Biochemist: The target is acylphosphatase, with this sequence: MIHKEILVKGKVQGVYFRATAKSVADKMGIRGAVKNTPDGHVWIAAEGPEGVLEEFIDWCRYGPSGAEVSHLEVTEGPLRHYPDFDILRK

The starting nanobody is: QVQLVESGGGLVQPGGSLRLSCAASGFTLGDYSMIWVRQAPGKGPEWIAYIFKRGTTIRDDSTKGRFTISRDNAKNTLYLQMTSLKPEDTALYYCARVGRTDEVYAYRGPGTQVTVSS

Predicted complex (target, then binder):
């Protein structure tokens, strides 16, 4: 179990990124959270086995069909022990 | 040498079904995530279905659940099952291997044409 934070940059808000990420994470057993940032990005916290998170991050480079992902910033951090994967409104 | 060769396209009436195949050689298909993409004339590419190497699948909502991605690792072949086809599904369909950062879209097939018309 590891913790990754993923900052997704590009044309990524208003394209169902958060809803799609939750669907993918739920199917993969990933826990964490996703939200839009005020500066136009999508922020994701993801917790799970390293191999599973690598596949999730690879998907984030594509995003949903309407997204145009230009850059990912991926960092590691301590486990936060999220109980599920949730869309944050704030 | 990595190769992907699509087949199964053709002319079909509205409401019809097709199954597209993507034969992989030069690599083990089950070790990679794979994607089906379509491109209509004058438009950019649009991915429509994604299968993770661990087998989880996702579909883009634009096809409204009519298309299903699958694979047969014994045959090293990826599939796209298409149902309830509409004229707006007319496009070149190709498969691609999902790469790491330096290899995104590096390996794709030439595609198979799907034409939905009366």
């Amino acid at each position: 179990m590891i913790h990754k934070e993923i900052l997704v940059k590009g044309k990524v808000q208003g394209v169902y990124f958060r809803a799609t990420a939750k669907s993918v994470a739920d199917k993969m057993g990933i826990r964490g959270a996703v939200k839009n940032t005020p500066d136009g990005h999508v922020w994701i916290a993801a917790e799970g086995p390293e191999g599973v998170l690598e596949e999730f991050i690879d998907w984030c480079r594509y995003g949903p069909s309407g997204a145009e992902v230009s850059h990912l910033e991926v960092t590691e951090g301590p486990l936060r022990h999220y109980p599920d994967f949730d869309i944050l409104r704030k | 040498q990595v190769q992907l060769v699509e087949s199964g396209g053709g002319l079909v009436q509205p409401g019809g079904s097709l199954r597209l195949s993507c034969a992989a050689s030069g690599f083990t298909l089950g070790d990679y995530s794979m994607i089906w993409v379509r491109q209509a004339p004058g438009k950019g590419p649009e991915w429509i279905a994604y299968i993770f190497k661990r087998g989880t699948t996702i579909r883009d909502d634009s096809t409204k659940g009519r298309f299903t991605i699958s694979r047969d690792n014994a045959k090293n072949t990826l599939y796209l099952q298409m149902t309830s086809l509409k004229p707006e599904d007319t496009a070149l369909y190709y498969c691609a291997r999902v790469g790491r950062t330096d290899e995104v879209y590096a390996y794709r097939g030439p595609g198979t044409q799907v034409t939905v018309s009366s």

Structural biologist: Every structure and binding outcome here is computed, not measured in an experiment.

Biochemist: Numbering sequentially along each chain, what's the verdict on the binder mutations R54K and I58L together?

Structural biologist: Unfavourable, with weaker predicted binding. Both sit in CDR2, where R54 rests against target E55 and I58 against target V24 and W59. Charge and hydrophobicity are preserved, so side-chain shape may matter. The variant can't be placed reliably, though, and neither mutation can be blamed alone. The starting nanobody remains the working design.

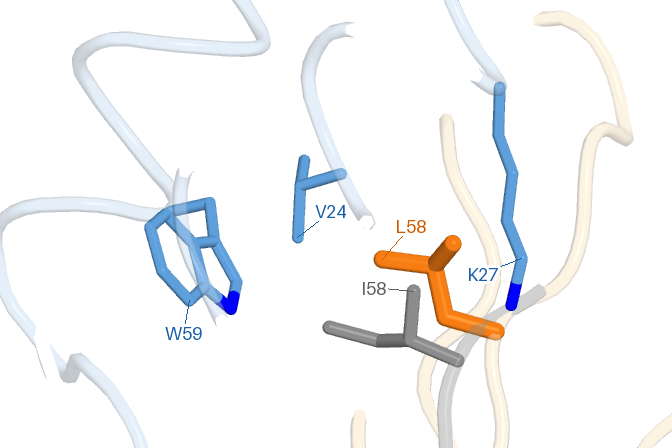
I58L with target V24, K27 and W59, showing the old side chain in gray, the new one in orange and target residues in blue. These views use one predicted model apiece and draw its polar contacts as dashes; the text counts only contacts that most of the models share.

Biochemist: If T56D were made, would you call the result a stronger or weaker binder?

Structural biologist: Weaker, by prediction. T56 in CDR2 lies against target K27, and aspartate's position is uncertain. An acid beside a lysine sounds attractive, but much of lysine is hydrocarbon, which may make a poor neighbour for a charge.

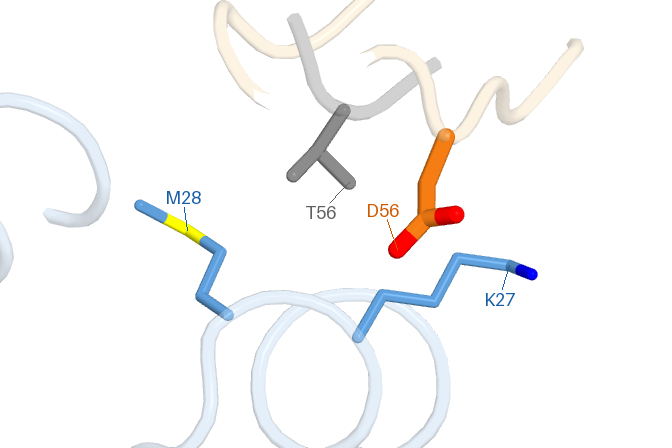
T56D with target K27 and M28.

Biochemist: Does F52L make the binder–target association less stable?

Structural biologist: Yes, the modelled association is less stable. F52 in CDR2 nestles among target V24, M28, E55 and W59, a largely hydrophobic helical surface. No dependable arrangement emerges for leucine, but it plausibly fills that space less well than a broad ring.

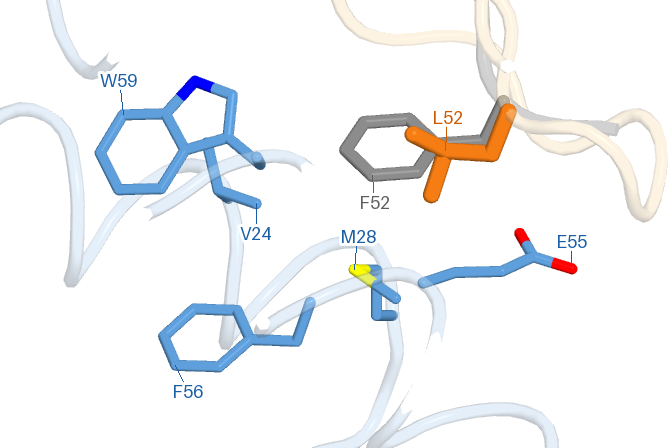
F52L with target V24, M28, E55, F56 and W59.

Biochemist: What's the verdict on T57N?

Structural biologist: Unfavourable: predicted binding weakens. This CDR2 threonine hydrogen-bonds to target K27 through its own backbone, which asparagine could also do. With the variant's placement unresolved, the contacts don't explain the loss.

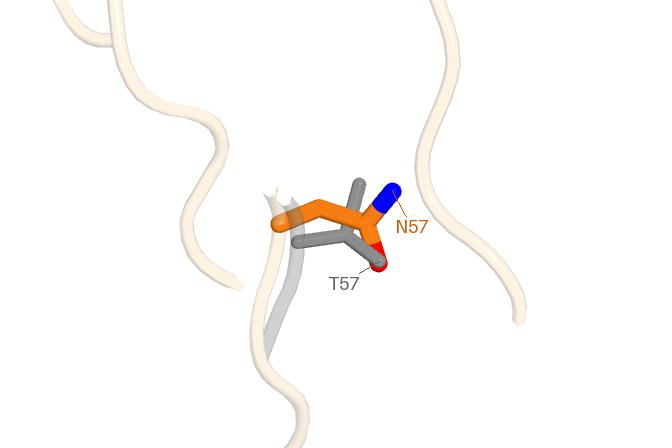
T57N, with no target residue close enough to be drawn.

Biochemist: Would F52Y give a stronger or weaker binder?

Structural biologist: A weaker one is predicted. Tyrosine keeps the ring that meets target V24, M28, E55 and W59, but adds a hydroxyl. Its fit is uncertain; I'd infer that the site lacks either room or a hydrogen-bond partner for that group.

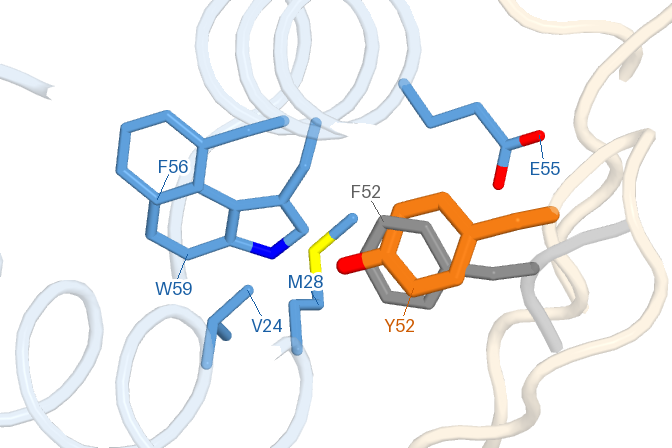
F52Y with target V24, M28, E55, F56 and W59.

Biochemist: Does F52K make the association less stable?

Structural biologist: Yes, far less stable in the prediction, with no trustworthy binding arrangement. Lysine removes the aromatic face and brings a charge to the position beside target V24, M28 and W59. Taking that charge out of water would probably be costly.

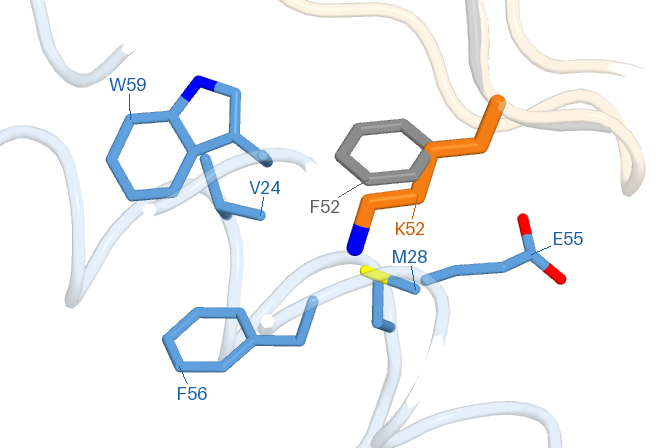
F52K laid onto the working design's pose, with target V24, M28, E55, F56 and W59.

Biochemist: What's the verdict on I35F with T57N?

Structural biologist: Unfavourable, with weaker computed binding. I35 in CDR1 touches target Y62, and the binder's T57 backbone bonds to target K27; the new contacts are unclear. Phenylalanine might crowd the tyrosine, but T57N is already unfavourable alone, so I can't assign I35F an effect.

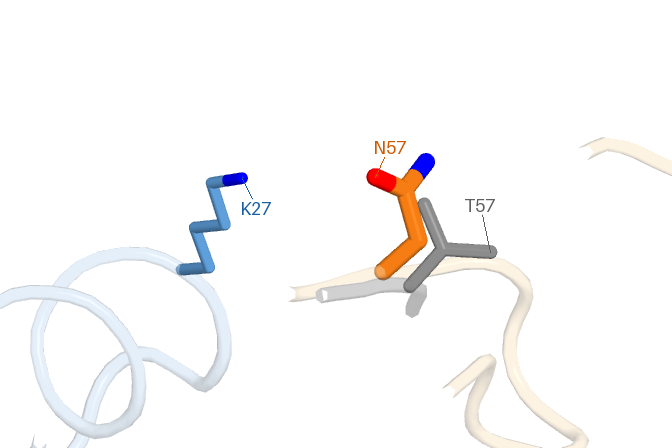
T57N with target K27.

Biochemist: If R54S were made, would the binder be stronger or weaker?

Structural biologist: Weaker, the predictions say. Binder R54 lies along target E55, and serine has neither its reach nor its positive charge. That is a likely cost beside a glutamate, although the variant's geometry is too uncertain to confirm it.

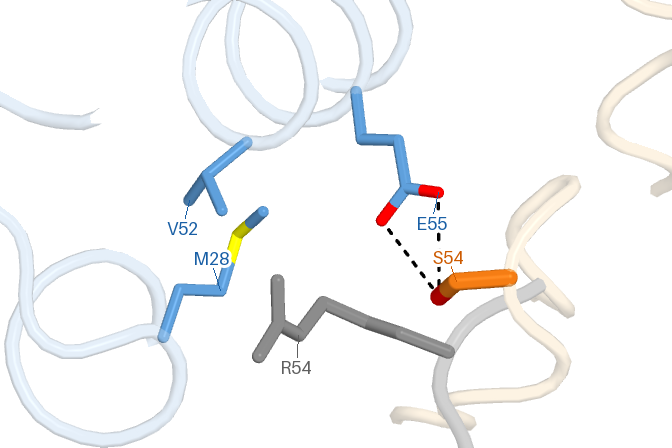
R54S with target M28, V52 and E55.

Biochemist: Do F52I and K53E together make the association less stable?

Structural biologist: Yes, predicted stability falls sharply, and the binder has no clear placement. Isoleucine replaces the ring facing the target's hydrophobic patch. K53, also in CDR2, rests against target E55 and bonds to it through its own backbone, so glutamate could bring like charges together. Either change could contribute.

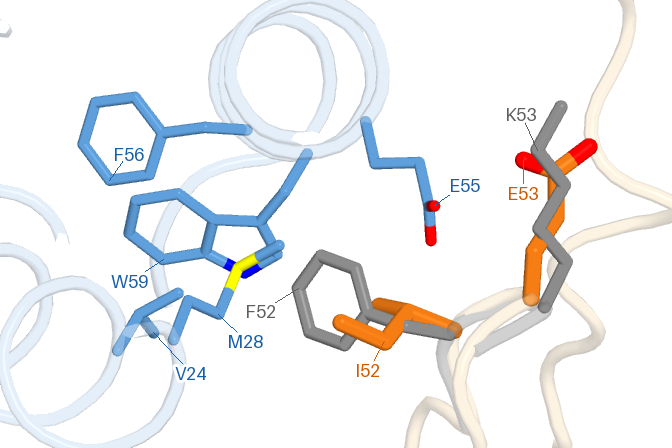
F52I and K53E laid onto the working design's pose, with target V24, M28, E55, F56 and W59.

Biochemist: What's the verdict on G99W?

Structural biologist: Unfavourable: binding is expected to weaken. G99 in CDR3 only grazes target D58 and Y62. Where tryptophan would settle is unclear, but such a bulky side chain may crowd the interface or distort the loop.

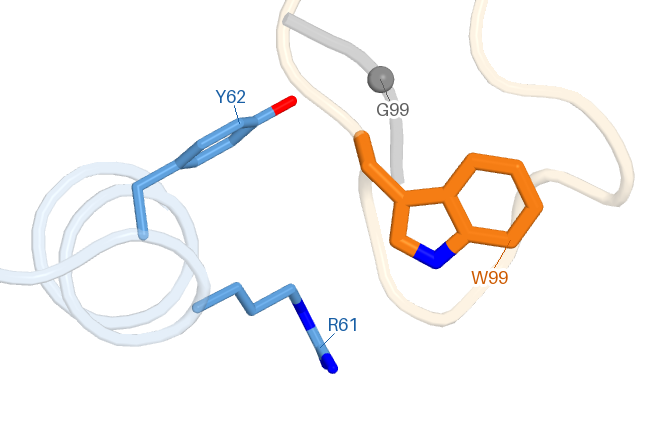
G99W with target R61 and Y62.

Biochemist: With I35P and F52L, would you call the binder stronger or weaker?

Structural biologist: Weaker, as modelled, and without a reliable bound structure. Binder I35 normally meets target Y62, and F52 the patch around target W59. F52L is unfavourable by itself. Proline might also disturb the strand around position 35, but this design doesn't isolate that.

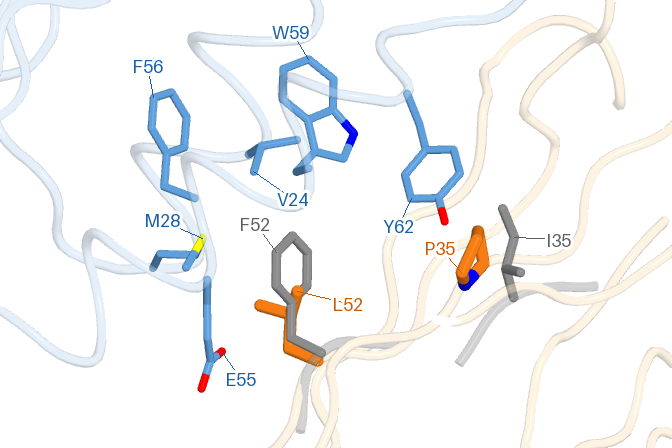
F52L and I35P with target V24, M28, E55, F56, W59 and Y62.

Biochemist: Does F52M make the association less stable?

Structural biologist: Yes, the computed association is less stable, and methionine's contacts can't be established. It is hydrophobic, but flexible and not aromatic. Taken with the other replacements, this suggests that target V24, M28 and W59 prefer a flat, wholly nonpolar ring. The working design is still the starting sequence.

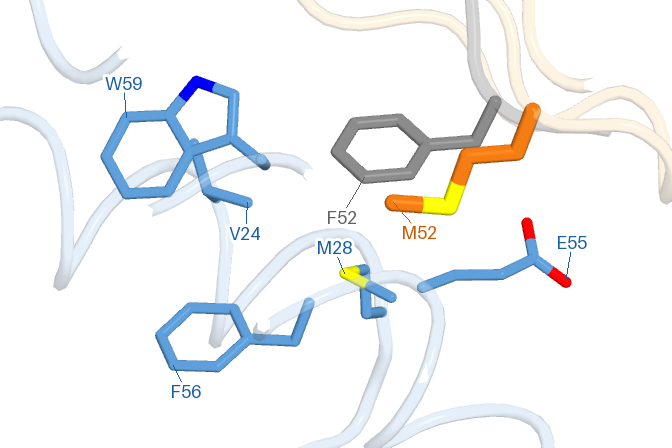
F52M with target V24, M28, E55, F56 and W59.

Biochemist: What's the verdict on T56V?

Structural biologist: Favourable: predicted binding improves. Valine swaps threonine's hydroxyl for a methyl, keeps the contact with target K27 and also reaches target M28. A preference for nonpolar surface here would fit the aspartate result too. Elsewhere, binder R54 gains a salt bridge with target E55, while binder D60 loses its hydrogen bond to the backbone of target S65. T56V joins the working design.

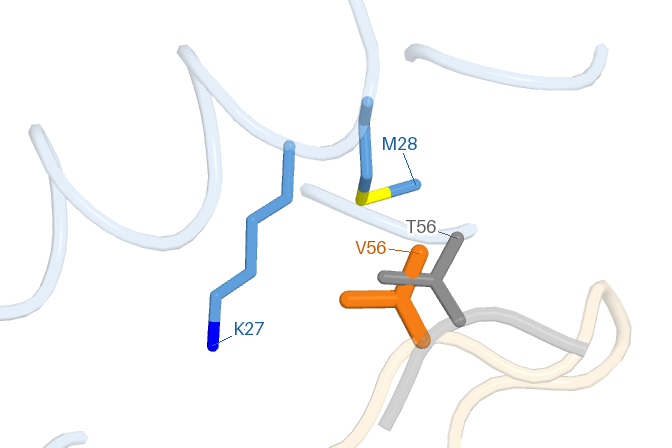
T56V with target K27 and M28.

Biochemist: If Y105F were added, would the result be stronger or weaker?

Structural biologist: Neither; predicted binding is comparable. Y105 in CDR3 leans on target Y62, whereas phenylalanine makes no consistent target contact. Binder R100 also loses its salt bridge with target E54. Those contacts may contribute little here, but the mutation brings no advantage and isn't kept.

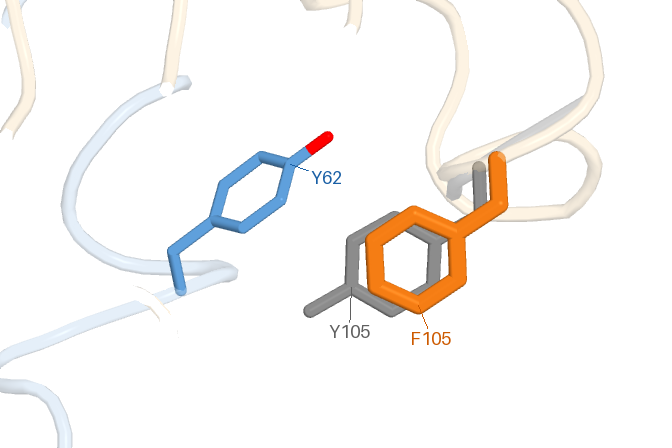
Y105F with target Y62.

Biochemist: Do Y50L and K53Q make the association less stable?

Structural biologist: Yes, much less stable by prediction. In CDR2, Y50 lies against target W59 and Y62, while K53 meets target E55. The variant has no convincing placement. Losing an aromatic ring among aromatics and a positive charge beside an acid could both hurt, and their shares can't be separated.

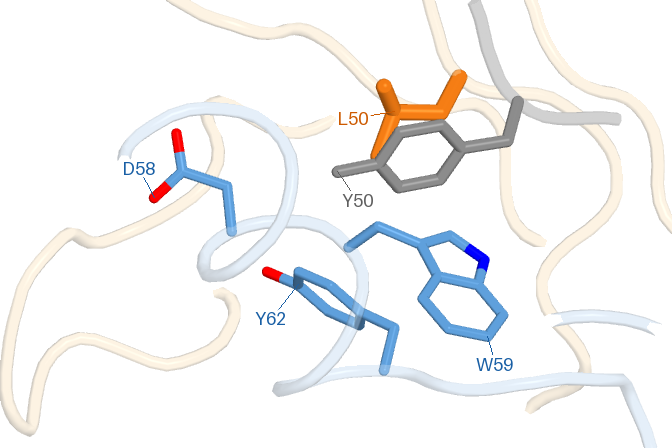
Y50L with target D58, W59 and Y62.

Biochemist: What's the verdict on F52Y with R100D?

Structural biologist: Strongly unfavourable, with far weaker predicted binding and an unresolved interface. R100 in CDR3 forms salt bridges with target E54 and D58, which would probably repel aspartate. But F52Y, at the hydrophobic patch, is already unfavourable in the starting design, so the charge reversal can't be given all the blame.

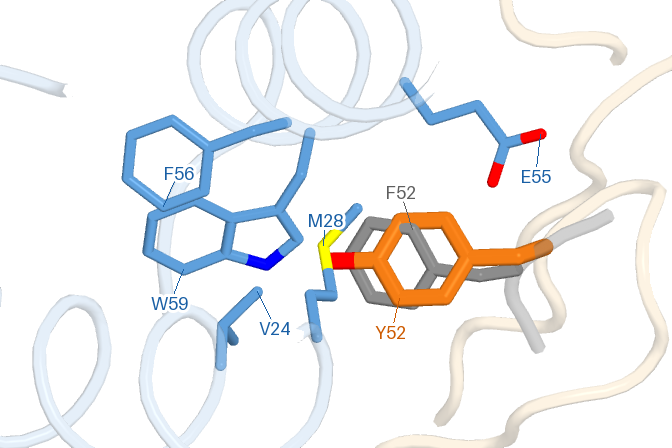
F52Y with target V24, M28, E55, F56 and W59.

Biochemist: Would Y50F with R100K make a stronger or weaker binder?

Structural biologist: Weaker, as computed. Binder F50 still contacts target W59 and Y62. K100 lacks arginine's salt bridges with target E54 and D58, instead bonding through its backbone to target R61, and binder V98 gains contact with target D58. Arginine's broad charged group may span the acids better, though the missing hydroxyl at position 50 could matter too. The working design still carries only T56V.

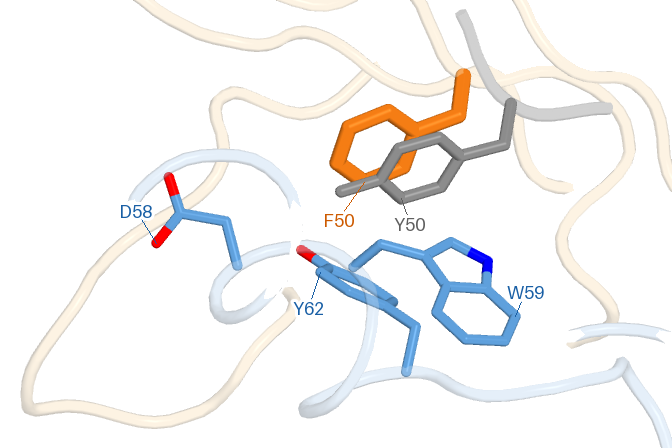
Y50F with target D58, W59 and Y62.

Biochemist: Do G99T and V104L make the association less stable?

Structural biologist: No, the predicted association becomes more stable. In CDR3, G99 merely brushes target Y62, whereas T99 hydrogen-bonds to it through the binder backbone. V104 already touches that tyrosine; L104 keeps the contact, adds its own backbone hydrogen bond to it and reaches target R61. Binder R100 also settles against target D58.

Modestly larger side chains may seat the loop better, where tryptophan at 99 may be too much. Neither mutation earns the credit alone, and both enter the working design.

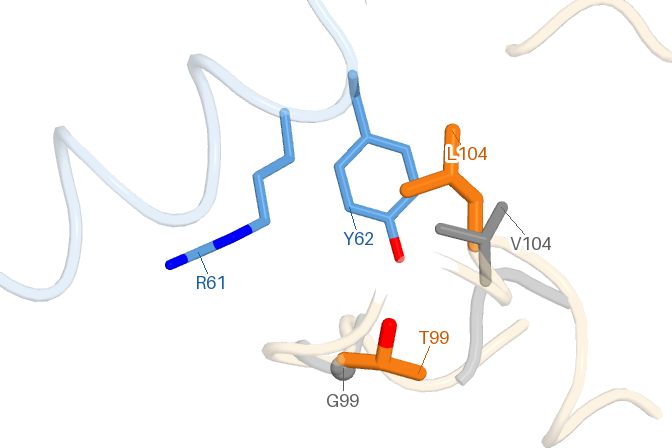
V104L and G99T with target R61 and Y62.

Biochemist: What's the verdict on R97E?

Structural biologist: Unfavourable, with weaker modelled binding. Either residue at this CDR3 position only skims target Y62. Yet binder T99 and L104 lose their backbone hydrogen bonds to that tyrosine, and binder Y50 loses its hydrogen bond to the backbone of target W59. Arginine may therefore support the binding surface indirectly, and it stays.

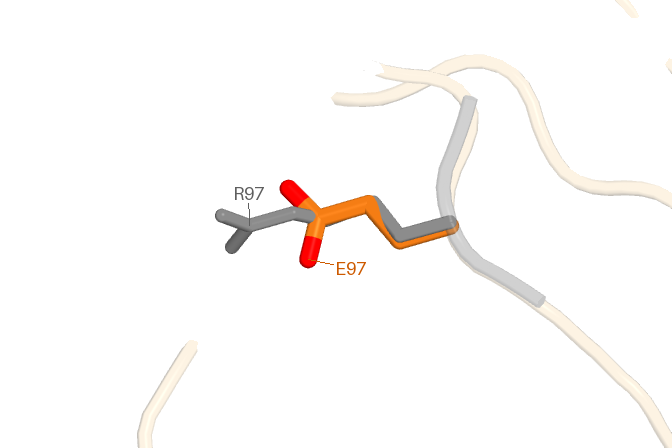
R97E, with no target residue close enough to be drawn.

Biochemist: Which design comes out best overall?

Structural biologist: The one carrying T56V, G99T and V104L. It is predicted to bind far better than the start, with moderate confidence in its modelled interface. Its sequence is: QVQLVESGGGLVQPGGSLRLSCAASGFTLGDYSMIWVRQAPGKGPEWIAYIFKRGVTIRDDSTKGRFTISRDNAKNTLYLQMTSLKPEDTALYYCARVTRTDELYAYRGPGTQVTVSS

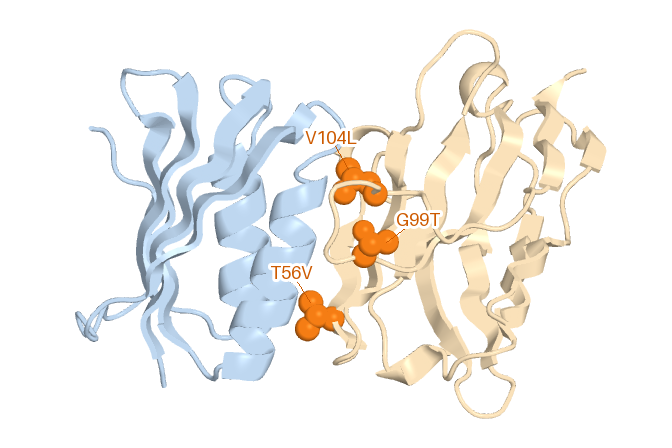
The whole final complex, with the target pale blue, the binder pale orange and the side chains that differ from the start as orange spheres.

Biochemist: So what does this target want from a binder?

Structural biologist: The predictions favour a close nonpolar fit between CDR2 and the target's V24, M28 and W59. That means phenylalanine at binder position 52, supported by isoleucine at 58 and valine at 56. Binder Y50 lies against target W59 and Y62, and the backbone of binder T57 bonds to target K27.

Around target Y62, they favour binder I35 and a CDR3 with T99 and L104 together, both offering backbone hydrogen bonds, with R97 retained. Position 105 tolerates either tyrosine or phenylalanine. The target's acids are best matched by long, positive side chains: binder K53 and R54 beside target E55, and binder R100 across target E54 and D58. Framework residues W47 and D60 contact the target's G63 to S65 loop, though no mutation tests them.

The predictions argue against aliphatic, polar or charged replacements at binder position 52, acids at 56 or 97, serine at 54, asparagine at 57 and great bulk at 99. Acids at 53 or 100 and loss of the ring at 50 also look best avoided, though that evidence comes only from paired mutations.